Mutating a nanobody against a Roseovarius DUF3775 protein

The target is a DUF3775 domain-containing protein from Roseovarius, possibly a single domain of it: MLEISNAKIAQVVLMVREGRRAAPELRGLFERMTEEEVLSLVVVMWIGRGSFQTDEIPEAVEEALGRDAPLIDYLMGTPHLSDHLENGADALGVRLTEDEDDLIRGG

The starting nanobody, numbered sequentially along its chain, is: QVQLVESGGGLVQAGGSLRLSCAASGFTVEDFDMYWYRQAPGKEREWVAAISWYRGIIEYADSVKGRFTISRDNAKNTVYLQMNSLKPEDTAVYYCYVEGRRSYWGQGTQVTVSA

Predicted complex (target, then binder):
């Protein structure tokens, strides 16, 4: 399962959109995250990019764990990072909302 | 205050070349990811190329790889798109784009590639 809050994803999106002037703060944010949180960001980005579907999270996690290069540098150099993160978070949130609707109607 | 002005579009025969320019003001192109998009009539706007502030990393859409080259001149605060081996399907309005606190688009420049 992914180990990152929507609030942290939103914070990353805002910092990415500040460009180079926020680079020290963005790197600091990533460095304060756990390894699981940084890995989760990569997976959310890949889902938003269309590289993996929401039902392929275990496959995406395995792919991210197999990378040799530092994930923080990979994230910082990813074009469209903010859009991919937003789209990935939206895809994950929509599925959770539908599960809650089913529970409400289970009466 | 933020402004993007594209130029260099025109009519060209298939197989020809064009160089588009995006002159930026109100911000420094070196500090942001800069993008080219295009939109053909009746189609959705699609991404073409990007150049990142982070180490100058460059990416292209598969449809233009090997034919188009994005670059920037930080002294002139300008981003370029060199388009070679042009095809009729490259016909579109080409837009420069920057994502900051707000999204900023240029007005676009028309590229028409005749058969």
């Amino acid at each position: 399962m992914l180990e990152i809050s929507n609030a942290k994803i939103a914070q990353v999106v805002l910092m990415v959109r500040e460009g180079r002037r926020a680079a020290p703060e963005l790197r600091g944010l990533f460095e304060r995250m756990t390894e699981e949180e940084v890995l989760s960001l990569v997976v959310v980005m890949w889902i938003g990019r269309g590289s993996f579907q929401t039902d392929e999270i275990p496959e995406a996690v395995e792919e991210a764990l197999g990378r040799d290069a530092p994930l923080i540098d990979y994230l910082m150099g990813t074009p469209h990072l903010s859009d991919h993160l937003e789209n990935g978070a939206d895809a994950l949130g929509v599925r959770l909302t539908e599960d809650e609707d089913d529970l409400i109607r289970g009466g | 205050q933020v402004q993007l002005v594209e130029s260099g579009g025109g009519l060209v025969q298939a197989g020809g070349s064009l160089r588009l320019s995006c002159a930026a003001s109100g911000f420094t192109v070196e500090d942001f990811d800069m993008y080219w998009y295009r939109q053909a009539p009746g189609k959705e706007r699609e991404w073409v190329a990007a150049i990142s502030w982070y180490r100058g990393i460059i990416e292209y859409a598969d449809s233009v790889k090997g034919r188009f080259t994005i670059s920037r001149d930080n002294a002139k605060n300008t981003v370029y798109l060199q388009m070679n081996s042009l095809k009729p399907e490259d016909t579109a309005v080409y837009y420069c784009y920057v994502e900051g606190r707000r999204s900023y688009w240029g007005q676009g420049t028309q590229v028409t590639v005749s058969a």

All structures and binding effects here are model predictions, so experiments might show something different.

The first candidate changes D to L at position 31, in CDR1 of the starting design, which serves as the template. D31 lies against the target's R20, forming a salt bridge and a hydrogen bond between the two backbones. The mutation is predicted to be damaging, and the template stays. No reliable pose emerges, probably because leucine offers no charge to pair with the arginine.

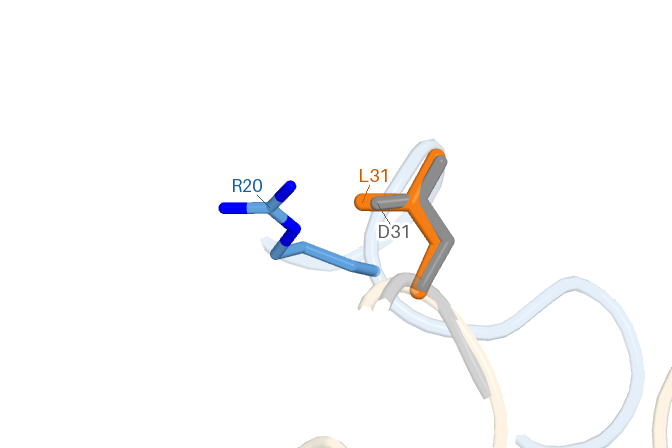
D to L at position 31, overlaid on the template's pose near R20, with the old side chain gray, the new one orange and the target blue. Throughout, dashed lines are the polar contacts of just the one model drawn; the text counts only contacts that most of the models share.

Next come F to Q at position 32 in CDR1 and G to A at position 100 in CDR3. F32 rests on the target's E18 and G19, while G100 only grazes its R17. This pair is expected to reduce affinity and is dropped. The binding mode becomes uncertain. Losing the aromatic ring is a plausible cause, but the two effects cannot be separated.

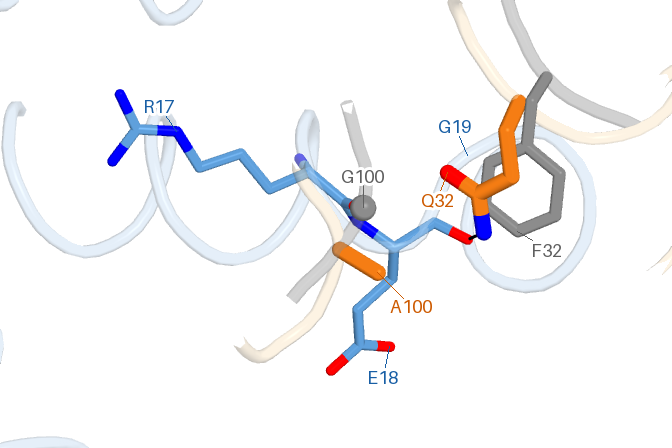
F to Q at position 32 and G to A at position 100, with the target's R17, E18 and G19.

In CDR2, S to M at position 52 replaces a serine that has no consistent contact with the target. The predicted effect is strongly positive, and this candidate becomes the template. M52 reaches the target's G77 and P79, and the binder's W53 gains contact with M76, although Y54 gives up its hydrogen bond to R27 and its contact with G77. The long, flexible, nonpolar side chain probably covers loop surface that serine was too short to reach.

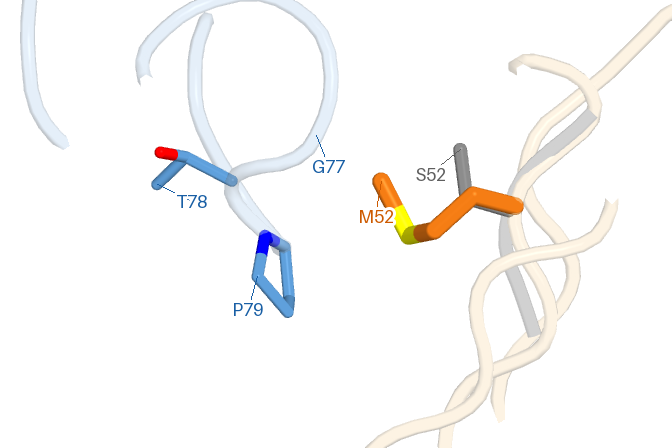
S to M at position 52, with the target's G77, T78 and P79.

Two residues along, the next mutation is Y to E at position 54. In the template, this tyrosine hydrogen bonds to the target's D73 and leans on its M76. The candidate is expected to be a much weaker binder, so Y54 stays. Its placement on the target is unresolved. Glutamate presumably suits neither partner, since it lacks a ring to cover the methionine and would repel the aspartate.

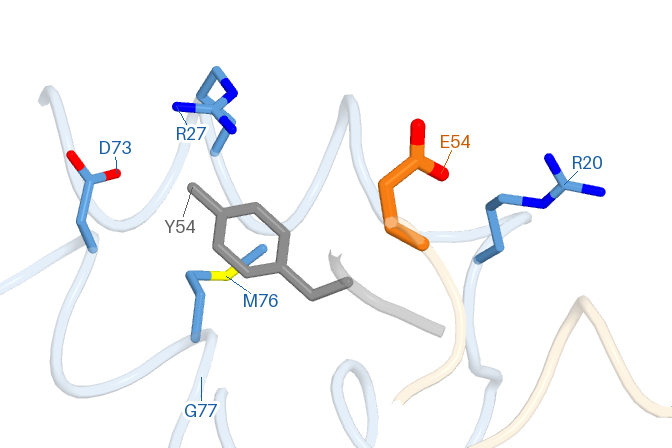
Y to E at position 54, overlaid on the template's pose, with the target's R20, R27, D73, M76 and G77.

The neighboring tryptophan spans the target's G19, R20, A23 and M76, and W to Q at position 53 exchanges it for a polar amide. This candidate ranks far lower than the template and is discarded. It yields no dependable pose, which suggests that glutamine cannot replace the broad, flat surface of the indole ring.

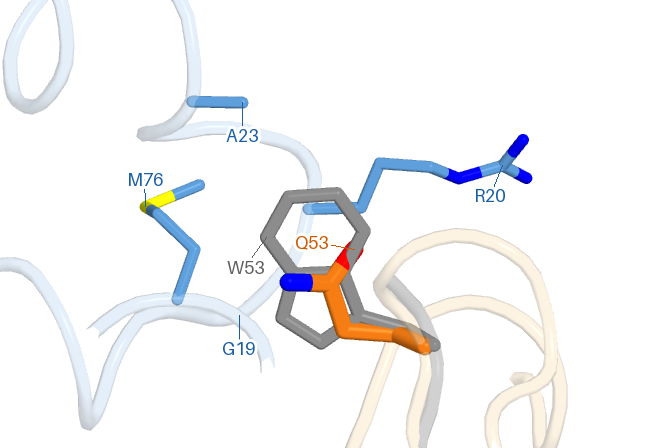
W to Q at position 53, overlaid on the template's pose, with the target's G19, R20, A23 and M76.

Another candidate combines W to L at position 53 with G to R at position 100, replacing the same tryptophan and the glycine at the fringe of the target's R17. The predicted effect is negative, and neither mutation is kept. L53 retains G19 and R20 but misses A23 and M76, while R100 makes little contact with R17. The binder's E30 also loses its packing and salt bridge with R20. Reduced coverage at position 53 may be responsible, though the new arginine could contribute.

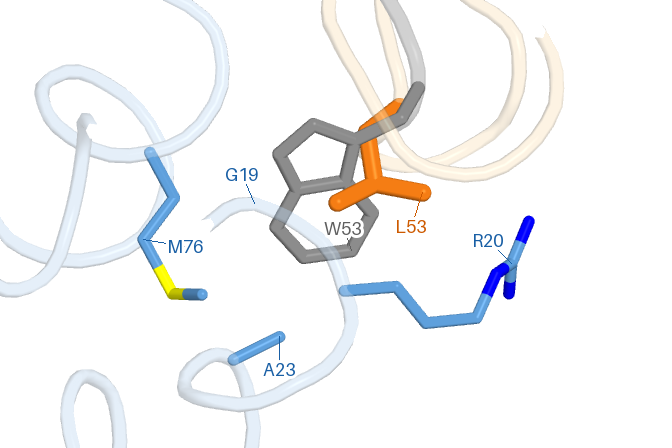
W to L at position 53, with the target's G19, R20, A23 and M76.

The following pair is I to E at position 57 in CDR2 and R to K at position 101 in CDR3. I57 touches the target's G77, and R101 lies against E18 in a salt bridge, close to the similarly charged R21. Together the mutations are predicted to be tolerated, with no clear gain, so the template is unchanged. E57 still touches G77. K101 keeps the E18 contacts, no longer sits close to R21 and adds a backbone hydrogen bond with R17. Preserving the main contacts probably explains the tie, although opposing effects could cancel.

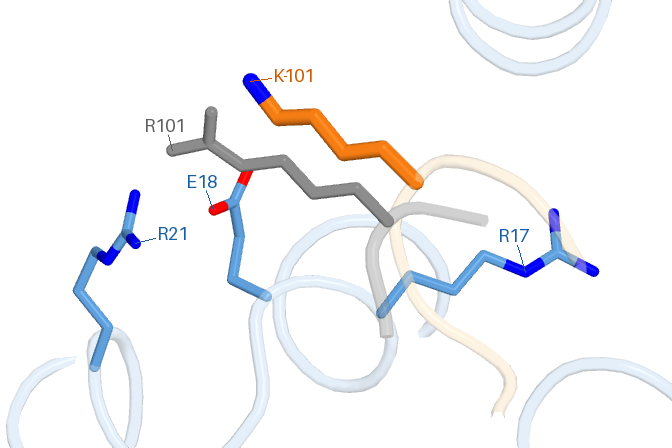
R to K at position 101, with the target's R17, E18 and R21.

Back in CDR1, D to T at position 31 puts a small, neutral residue in place of the aspartate paired with the target's R20. A weaker binder is expected, and D31 is retained. Threonine preserves the packing and the backbone hydrogen bond but cannot form the salt bridge, and the binder's R55 now lies near the target's R27, another positive charge. As with leucine, the missing negative charge is the likely problem.

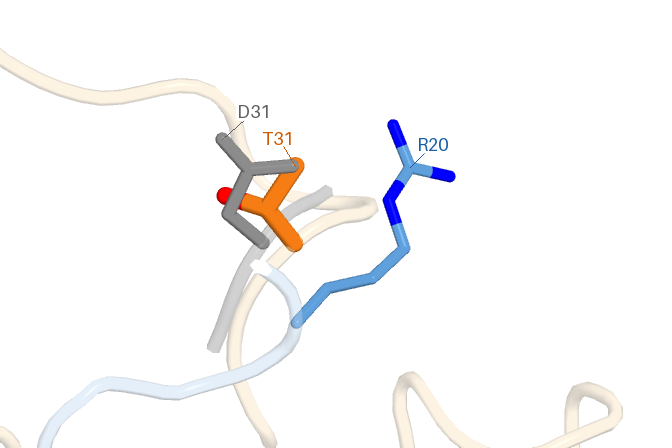
D to T at position 31, with the target's R20.

M to Y at position 52 places an aromatic ring where methionine meets the target's G77 and P79. The mutation is predicted to be severely damaging, so methionine stays. No convincing pose is found. A site that accommodates a slender, flexible chain may have no room for a wide, rigid ring.

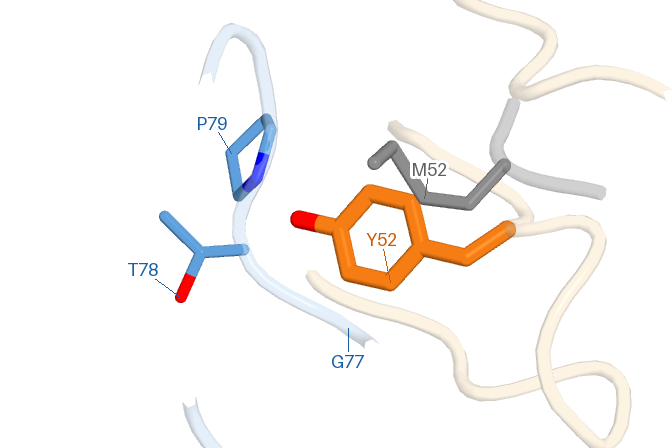
M to Y at position 52, with the target's G77, T78 and P79.

The next candidate has Y to W at position 35 in CDR1. Y35 sits against the target's P79 and H80 and hydrogen bonds to the backbone of H80. The change is expected to reduce affinity sharply and is not adopted. The pose is again uncertain. Tryptophan may be too bulky here, and it probably cannot reproduce the hydrogen bond of the tyrosine hydroxyl.

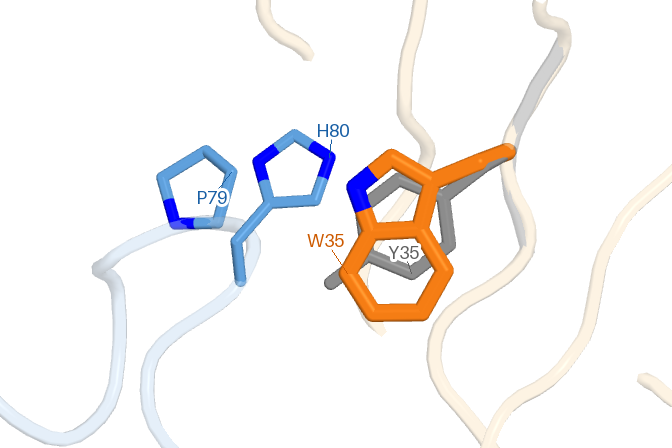
Y to W at position 35, overlaid on the template's pose, with the target's P79 and H80.

Two CDR2 residues then change together, M to L at position 52 and Y to K at position 54. The methionine covers the target's G77 and P79, and the tyrosine engages D73 and M76. The predicted effect is strongly negative, and the template stands. There is no trustworthy pose to inspect. Lysine could in principle pair with D73, so this second setback on removing Y54 hints that its ring matters, but the branched leucine may also fit poorly.

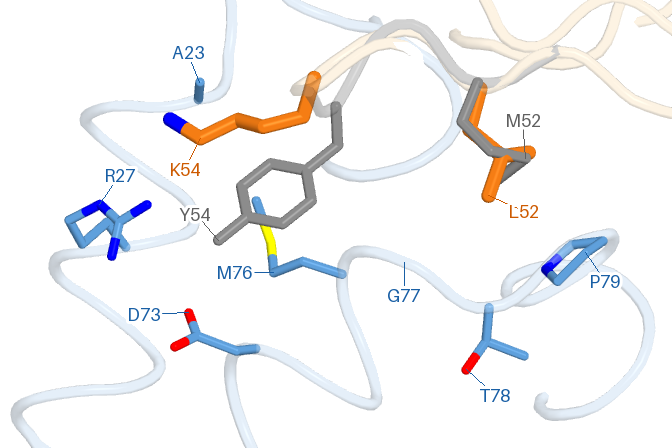
M to L at position 52 and Y to K at position 54, overlaid on the template's pose, with the target's A23, R27, D73 and M76 to P79.

G to D at position 100 alters only the glycine that brushes the target's R17. This candidate ranks lower, and the glycine remains. Despite its complementary charge, D100 scarcely touches R17 and forms no salt bridge. The contacts do not explain the decline.

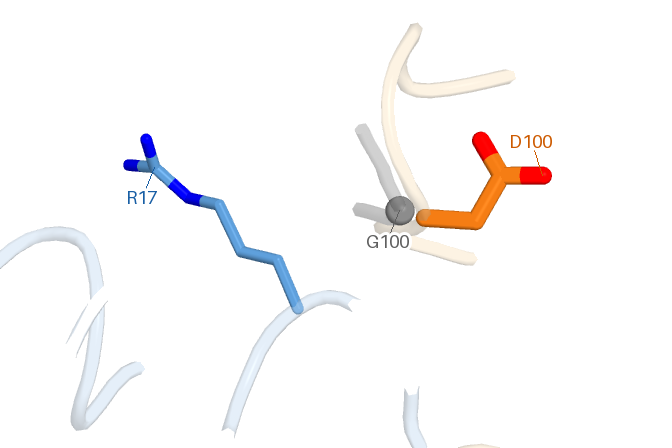
G to D at position 100, with the target's R17.

Beside it, E to R at position 99 reverses a charge in CDR3. E99 forms a salt bridge with the target's R17 and a hydrogen bond with S82, but it also lies near the negative D83. The mutation is expected to enhance affinity greatly, and it joins M52 in the template. R99 gives up both old bonds, forms a salt bridge with D83 and rests against R17 despite their shared charge. Turning repulsion from D83 into attraction appears to outweigh those costs, so a residue that already makes a salt bridge can still be worth changing.

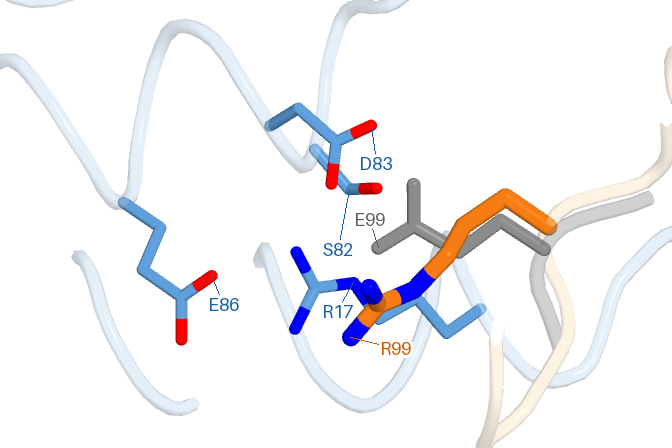
E to R at position 99, with the target's R17, S82, D83 and E86.

On this template, W to F at position 53 is paired with G to L at position 100. The tryptophan covers the target's G19, R20, A23 and M76, and the glycine hardly meets R17. The combination is predicted to be damaging and is set aside. F53 keeps all but M76, and L100 remains marginal to the interface. Elsewhere, the binder's E30 gains a backbone hydrogen bond to R20, M52 reaches T78 and Y54 regains G77, while W47 loses P79. The smaller ring may be the weakness, in line with the other replacements of W53, but its effect is not isolated.

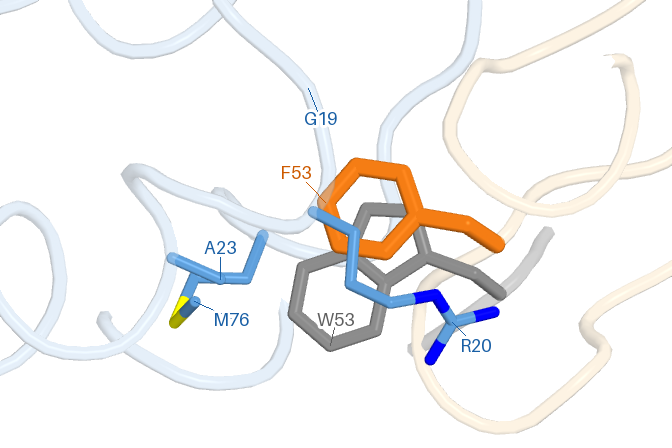
W to F at position 53, with the target's G19, R20, A23 and M76.

D to E at position 31 lengthens the acidic side chain facing the target's R20. The predicted effect is neutral, and the template keeps aspartate. E31 maintains the salt bridge, the packing and the backbone hydrogen bond. Taken with the leucine and threonine results, this suggests that charge matters more here than exact length.

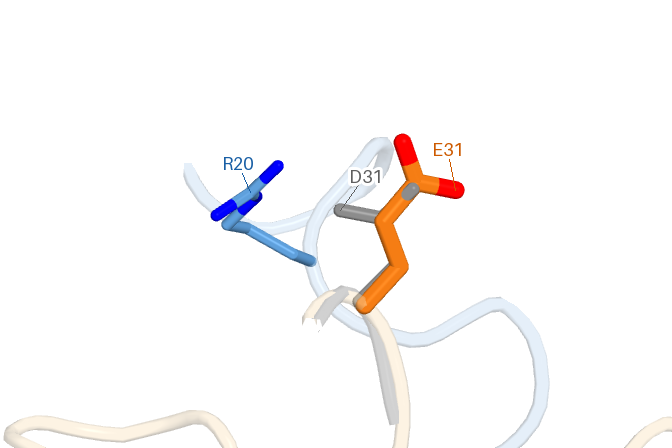
D to E at position 31, with the target's R20.

Another candidate brings together Y to D at position 35 and G to M at position 100. Y35 contacts the target's P79 and H80, bonding to the latter's backbone, while G100 is barely within reach of R17. The pair is predicted to be advantageous, and both mutations enter the template. D35 touches and hydrogen bonds to H80, whereas M100 has little contact with R17. The binder's M52 adds T78 and Y54 recovers G77, but in the framework Y37 loses its packing and hydrogen bond with H80, and W47 loses P79. A compact acidic partner may suit the histidine and let CDR2 settle against the loop, though neither mutation can be credited alone.

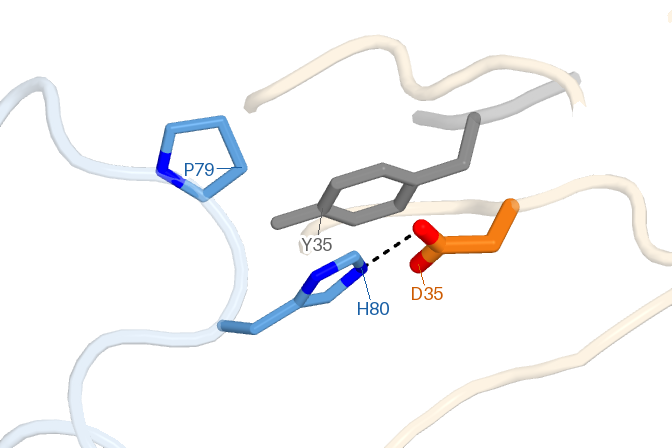
Y to D at position 35, with the target's P79 and H80.

The best design overall carries Y to D at position 35, S to M at position 52, E to R at position 99 and G to M at position 100. It is expected to be a much stronger binder than the starting nanobody, and its interface is modelled with confidence.

Its sequence is: QVQLVESGGGLVQAGGSLRLSCAASGFTVEDFDMDWYRQAPGKEREWVAAIMWYRGIIEYADSVKGRFTISRDNAKNTVYLQMNSLKPEDTAVYYCYVRMRRSYWGQGTQVTVSA

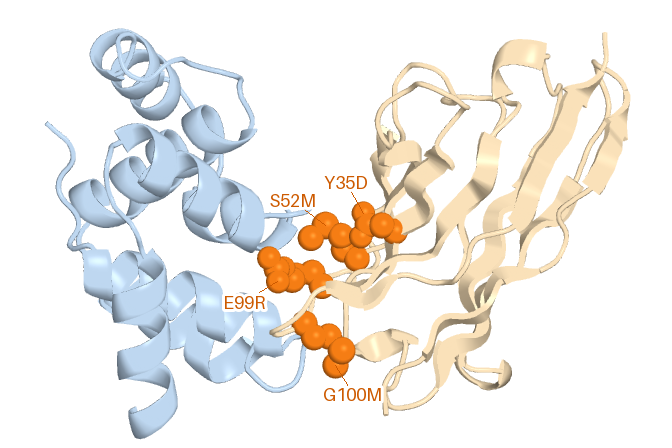
The final complex, with the target pale blue, the binder pale orange and the side chains that differ from the start as orange spheres.

For this target, the predictions favor a nonpolar and aromatic CDR2 supported by well-placed charges. Binder position 52 prefers flexible methionine over the target's G77 to P79, position 53 tryptophan across G19, R20 and A23, and position 54 tyrosine against R27, D73, M76 and G77. An acidic residue at position 31 pairs with the target's R20, and arginine at position 99 with its D83. Phenylalanine at position 32, over E18 and G19, seems worth keeping. Aspartate at position 35, facing H80, is favored in combination with methionine at position 100, while positions 57 and 101 appear to allow some variation.

The predictions argue against removing the charge at binder position 31, putting tryptophan at 35 or tyrosine at 52, shrinking the side chain at 53, and placing a charged residue at 54. They also give little reason to seek target contacts from position 100, where no residue tried does more than graze R17.